# Mutating a minibinder against a bacterial adenylyltransferase

The target is a probable nicotinate-nucleotide adenylyltransferase from Gammaproteobacteria, a member of an enzyme family involved in making NAD.

Target sequence: MLHVLLGGTFDPVHNGHLRMAVELHELLDGARIHLMPCHRPPHREQPGASGMDRLTMLKAGVASEPGLCVDERELSQDRVSYTAETLRQFRREQGNEAPLAIVTGSDAFNSFDQWREWMQIPQLAHIIVVNRPGYPLAPGEGAAKLLSERSVDSPEALLTAPHGTILSLELPLLDIAATDIRSRVSSEHSIRYLVPDPVWRHIHETGLYGPNTG

Starting binder, 74 residues: MTEDERLAAEAIAQLYEMYDEGNDDLQRFFYIATRAKALRGDNLELLAQLFEIAEKAARRFPRWGFFIDELAWQ

Predicted starting complex, target first:
């Protein structure tokens, strides 16, 4: 069974995240999609939701959706970790033979050769690059070399090998961003249909992201 | 402060300069932000400064909203 790590802040989780996760589950022959919330440091203008609130909303949004799960490992530790460190933890828990992939957008993959320990990541996992409209895949020299050496044309390589390939995908993405959701709440605008109803209810009931969050 | 941390702080300063100038070159912003994150090591103050400017940029240039999750995950 292929495991796919879809990391993010999920502040809050929204239908863009969930739609992508379902598309990946279907395209990758029923792969288990781990929605993995990471630590998010506070910033001066608008504090984000606590790890507990983000986790609560993520669980509510995922609900009982087949093939999706919430993976709490990043939040269960008291430090921020880099992707390579998280992948090593997964390997210690699941072994070296289980097929494992990470997901990143074409925008971030273009700078992949600047990621911490970027050359080690293909030794631990496959890389799924999701192309975003308006952000063409134009990787820097090191990332381009990796892509040329490791690119595959179909998901089957990810299902049978434990790591080492790069698969570029076009998915029907929803153009939803958490920063826009937070802005809409603080401006007393609707976020209906941008998030699942249970997530909307949590935000409403707790007052998260509202004009007086502070 | 280590040499890497000093370079990370310089990269973050470059991001603030790009923001102040209205520079909407997303690929250059991501490159500098990604490098800053890698160089900061375990320095939480630099990480907070990085996400502060990344969030400001994402509010000003809404098409950049997806990069916050990508930057957080790396």

The site on the target includes a largely nonpolar pocket around Leu5 and Gly7, a loop carrying Pro41, a polar stretch from Asp107 to Gln114, and the rings of Tyr82, Trp115 and Tyr135. All structures and outcomes here are computed, and none is confirmed by experiment.

## Design 1: R63T

The binder's loop residue Arg63 hydrogen-bonds through its backbone to target Tyr135. Is R63T positive, negative or null for predicted affinity?

Result: Null, most likely. Threonine makes the same bond, which presumably needs no particular side chain. The starting binder remains the current lead.

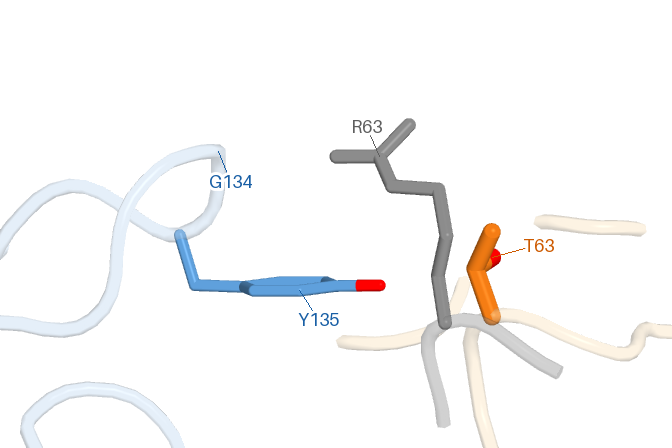
R63T near target Gly134 and Tyr135, with the old side chain gray, the new one orange and target residues blue. The close-ups each come from a single predicted structure, whose polar contacts are dashed; the text counts only contacts that most of the models share.

## Design 2: L44E and E70N

Leu44, in binder helix 3, grazes target Val80. Glu70, in helix 4, hydrogen-bonds to target Thr104 and Gly105 and pairs with Arg132, but lies near the negative Asp107. How would you describe the modelled impact on binding?

Result: Positive, most likely. Glu44 brushes target Pro42, while Asn70 gives up the old bonds for a hydrogen bond to Asp107. Relief of charge repulsion may help, though this design cannot separate the mutations. Both enter the current lead.

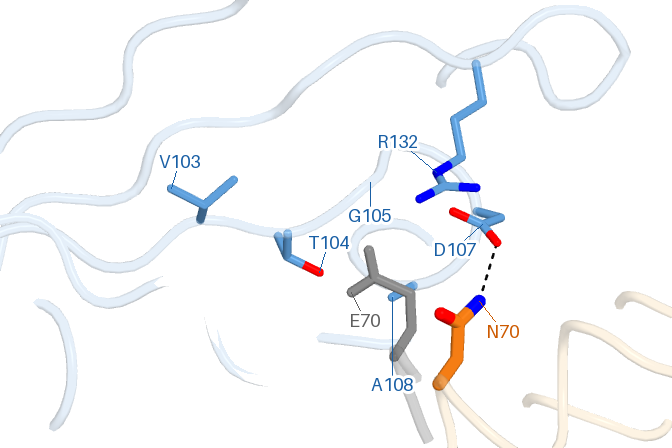
E70N among target Thr104, Gly105, Asp107 and Arg132.

## Design 3: E44D and L47I

In binder helix 3, Glu44 skims target Pro42, and Leu47 rests against Pro41, Pro42 and Val80. What binding is expected relative to the current lead?

Result: Likely much impaired. Asp44 has no stable contact, and Ile47 misses target Pro42. The shorter acid or the differently branched isoleucine may fit this edge poorly. Neither is kept.

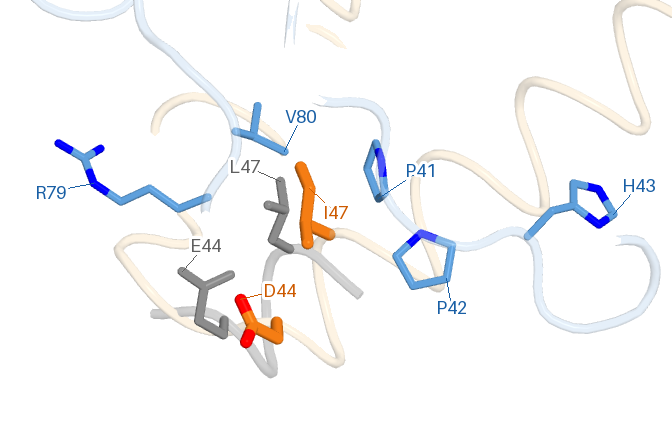
L47I and E44D near target Pro41, Pro42 and Val80.

## Design 4: L26F and A72Q

Leu26, in binder helix 2, lies against target Tyr135, and Ala72, in helix 4, just reaches Thr9 and Cys38. How does this pair rate for predicted affinity?

Result: Negative, most likely. Phe26 still meets target Tyr135, while Gln72 hydrogen-bonds to Thr9 and presses on Pro41. These added contacts do not explain the decline, and the pair is dropped.

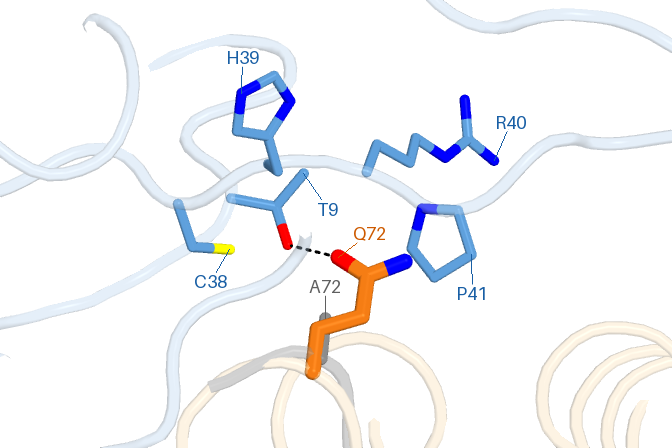
A72Q beside target Thr9, Cys38 and Pro41.

## Design 5: F30Y and E44L

Phe30, in binder helix 2, covers target Ala108 and Ser111, while Glu44 lightly meets target Pro42. What is the computed impact on binding?

Result: Negative, most likely. Both replacements keep the same partners, so the contacts do not show which is responsible. The current lead stands.

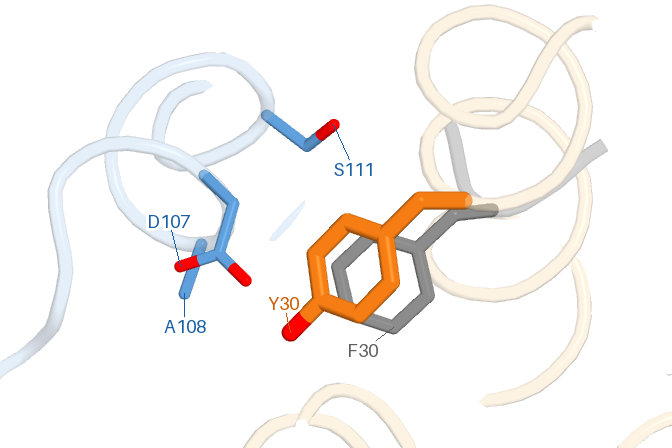
F30Y with target Asp107, Ala108 and Ser111.

## Design 6: Y31R

Tyr31, in binder helix 2, touches target Ser111 and hydrogen-bonds to Asp113 and Gln114. How is binding expected to compare with the current lead?

Result: Likely comparable. Arg31 forms a salt bridge with target Asp113 and bonds to the Asn110 backbone, apparently an even trade of polar contacts. Tyrosine stays.

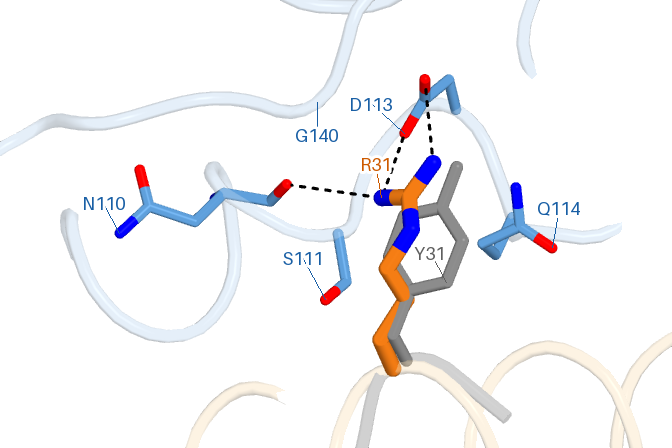
Y31R near target Asn110, Asp113 and Gln114.

## Design 7: W73F

Trp73, in the binder's tail, sits among target Gly7, Cys38, Thr83 and Ile102 and hydrogen-bonds to target Glu74. Is W73F positive, negative or null for predicted affinity?

Result: Negative, most likely. Phe73 occupies the same pocket but is smaller and lacks the ring NH that donates the bond, which may account for the cost here. Tryptophan is retained.

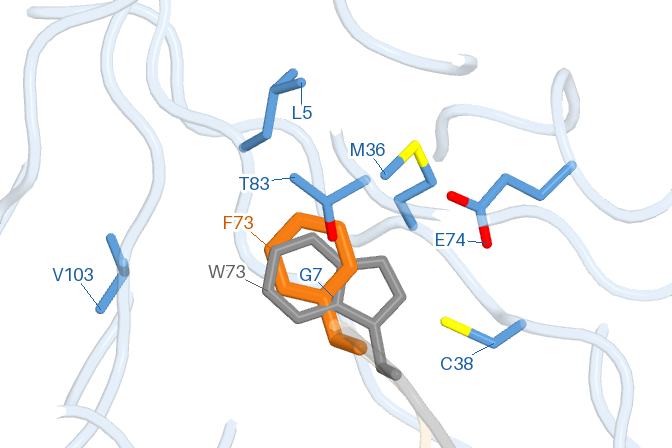
W73F among target Gly7, Met36, Cys38 and Glu74.

## Design 8: E44L

Binder Glu44, in glancing contact with target Pro42, reverts to leucine with no other mutation. How would you describe the modelled impact on binding?

Result: Negative, most likely. Leucine makes the same faint contact, so packing offers no explanation. Glutamate may suit a position near the target's arginines, and it probably contributed to the gain in design 2. It stays.

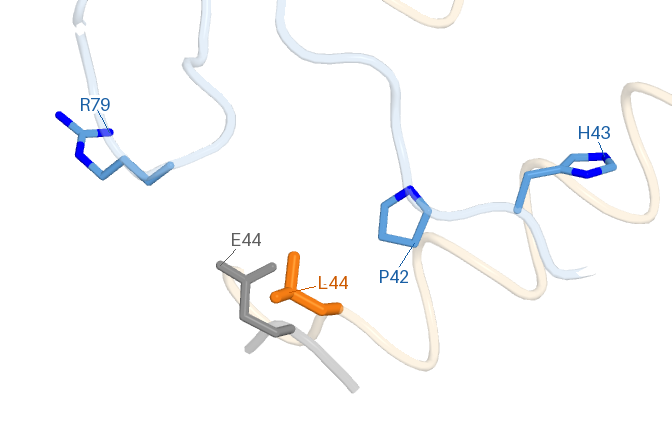
E44L near target Pro42, His43 and Arg79.

## Design 9: D42Y and F51L

The binder's loop residue Asp42 has no lasting target partner, and Phe51, in helix 3, leans on target Pro41. What binding is expected relative to the current lead?

Result: Likely impaired. Tyr42 reaches target Arg79, Tyr82 and Glu85, and Leu51 still meets Pro41. Losing an aromatic face against proline may outweigh the additions, but neither mutation is tested alone. Both are discarded.

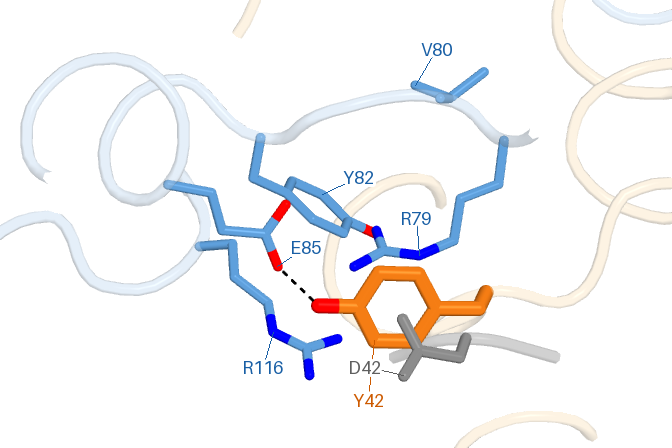
D42Y with target Arg79, Tyr82 and Glu85.

## Design 10: K37L and E55T

Lys37, in binder helix 2, lies along target Tyr82 and bonds to it through the backbone. Glu55, in helix 3, grazes target Arg44 and Glu45. How do these mutations rate for predicted affinity?

Result: Negative, most likely. Leu37 keeps the backbone bond but loses the packing, and Thr55 meets target His43. The lost packing or either lost charge could be responsible. The current lead is unchanged.

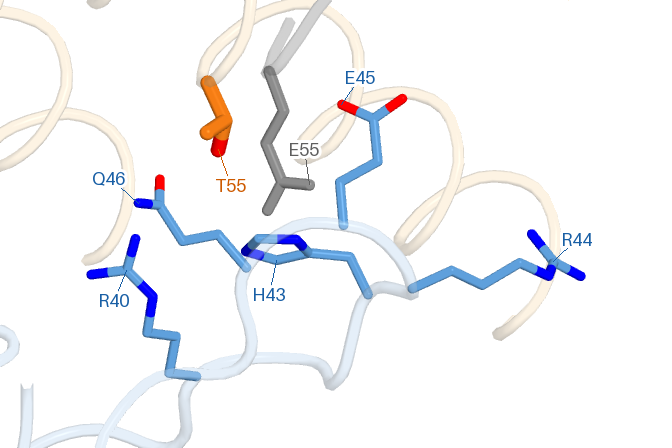
E55T near target Arg40, His43, Arg44 and Glu45.

## Design 11: T34N

Thr34, in binder helix 2, nestles against target Ser111, Gln114 and Trp115. What is the computed impact of T34N on binding?

Result: Strongly negative, most likely. Asn34 hydrogen-bonds to target Ser111 but loses the packing. This spot seems to need threonine's compact shape and methyl group more than another polar bond, and threonine stays.

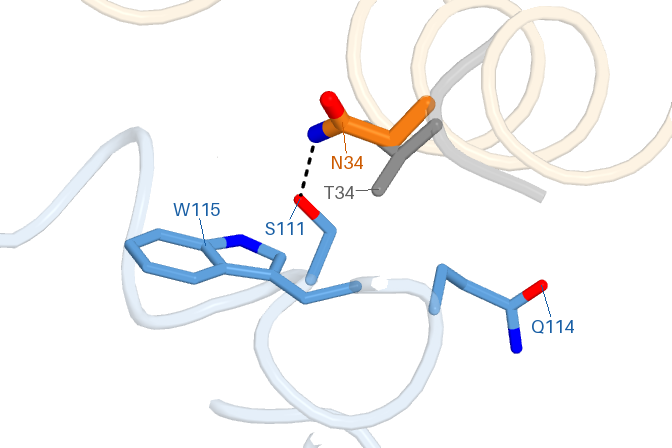
T34N beside target Ser111, Gln114 and Trp115.

## Design 12: D42E and I68Y

Neither Asp42, in a binder loop, nor Ile68, in helix 4, touches the target consistently. How is binding expected to compare with the current lead?

Result: Likely impaired. Glu42 only brushes target Arg79, and Tyr68 target Pro41, which leaves the loss unexplained. Neither is carried forward.

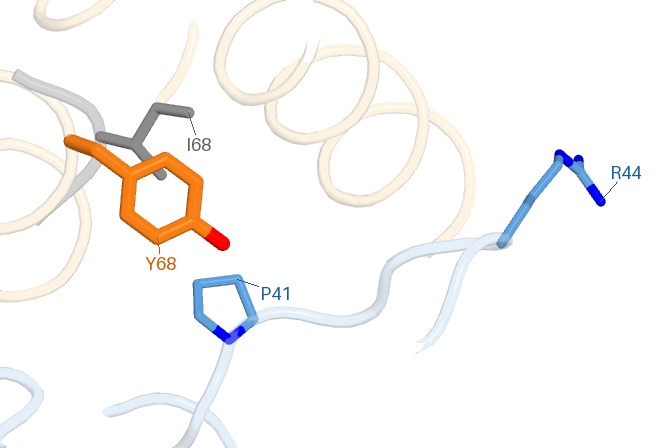
I68Y near target Pro41 and Arg44.

## Design 13: L26Y

Leu26, in binder helix 2, rests on target Tyr135. Is L26Y positive, negative or null for predicted affinity?

Result: Positive, most likely. Tyr26 keeps that contact and also reaches target Asp107, which phenylalanine does not in design 4. A ring with a polar tip plausibly suits these aromatic and acidic neighbors. L26Y joins the current lead.

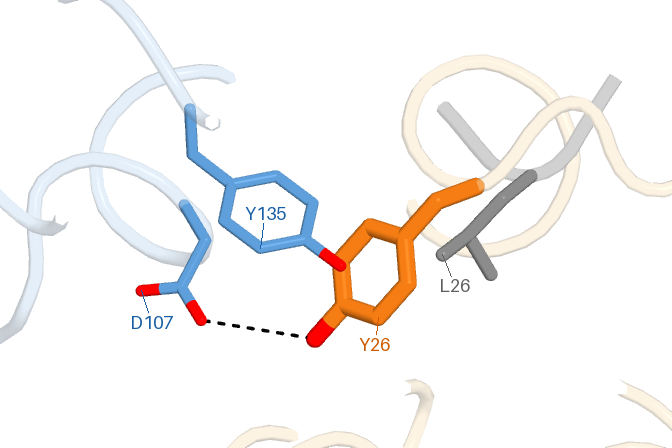
L26Y with target Asp107 and Tyr135.

## Design 14: F30M and Y31R

Binder Phe30 covers target Ala108 and Ser111, and binder Tyr31 now touches and hydrogen-bonds to target Gln114. How would you describe the modelled impact on binding?

Result: Negligible, most likely. Met30 makes only light contact, while Arg31 pairs with target Asp113. The effects may cancel, or both may be small. Neither mutation is adopted.

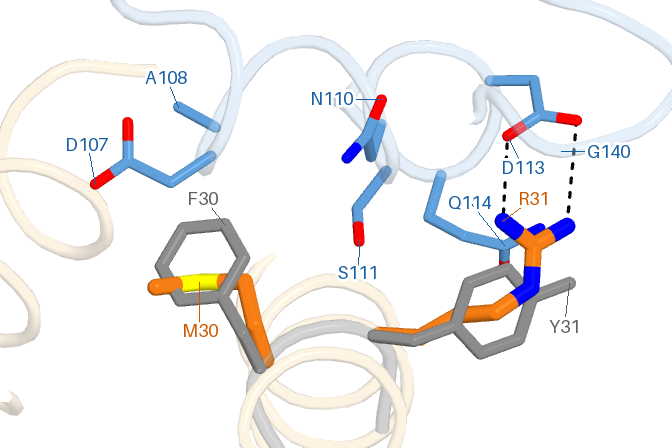
F30M and Y31R near target Ala108, Ser111, Asp113 and Gln114.

## Design 15: Q27N and Y31R

In binder helix 2, Gln27 skims target Asn110 and Ser111, and Tyr31 bonds to target Gln114. What binding is expected relative to the current lead?

Result: Likely comparable. Asn27 remains peripheral, and Arg31 engages target Asn110 and Asp113, again without benefit, perhaps because water competes for these polar groups. The current lead stands.

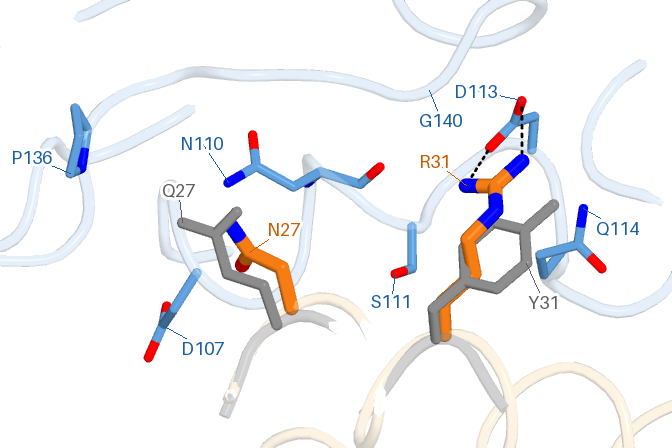
Q27N and Y31R near target Asn110, Ser111, Asp113 and Gln114.

## Design 16: F66Y and W73F

Phe66, in binder helix 4, contacts target Arg132, Ile176 and Ala177. Binder Trp73 sits in its pocket, bonded to target Glu74. How does this pair rate for predicted affinity?

Result: Null, most likely. Tyr66 retains only target Arg132, and Phe73 stays in the pocket without the bond. The contacts do not explain why the cost seen in design 7 disappears with Tyr26 and Tyr66 in the binder. Neither mutation is kept.

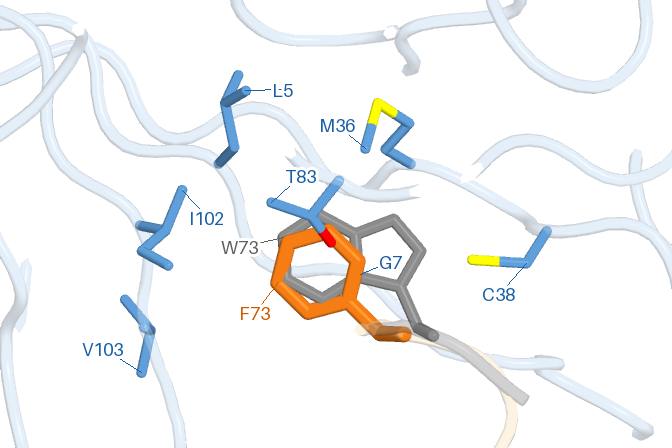
W73F among target Gly7, Met36, Cys38 and Ile102.

## What does this target want from a binder?

The best design carries L26Y, L44E and E70N, and its predicted binding is far better than the starting binder's.

Final sequence: MTEDERLAAEAIAQLYEMYDEGNDDYQRFFYIATRAKALRGDNEELLAQLFEIAEKAARRFPRWGFFIDNLAWQ

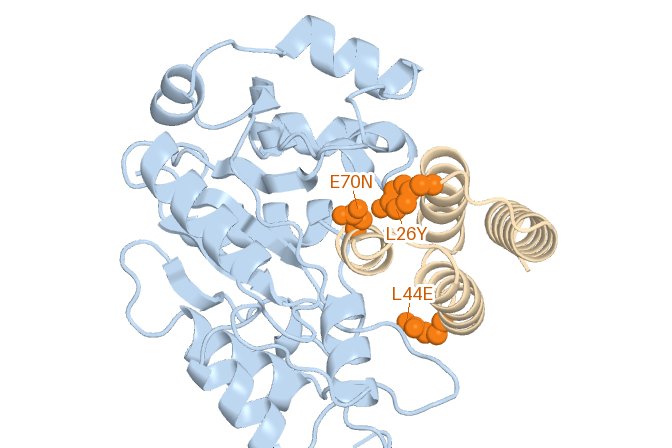
The final complex, with the target pale blue, the binder pale orange and the mutated side chains as orange spheres.

On binder helix 2, the predictions favor tyrosine at 26 against target Asp107 and Tyr135, and compact threonine at 34 against Gln114 and Trp115. Position 31 accepts tyrosine or arginine. On helix 3 they favor glutamate over leucine at 44, and the best design retains nonpolar Leu47 and Phe51 against target Pro41.

Toward the binder's end, neutral Asn70 faces target Asp107, although its separate contribution is unknown. Position 73 places an aromatic ring in the nonpolar pocket, with tryptophan the safer choice. Position 63 bonds through its backbone and tolerates threonine.

The predictions argue most strongly against asparagine at 34 and against combining Asp44 with Ile47. They also caution against trading existing packing for extra hydrogen bonds, since several designs gain such bonds and still lose predicted affinity.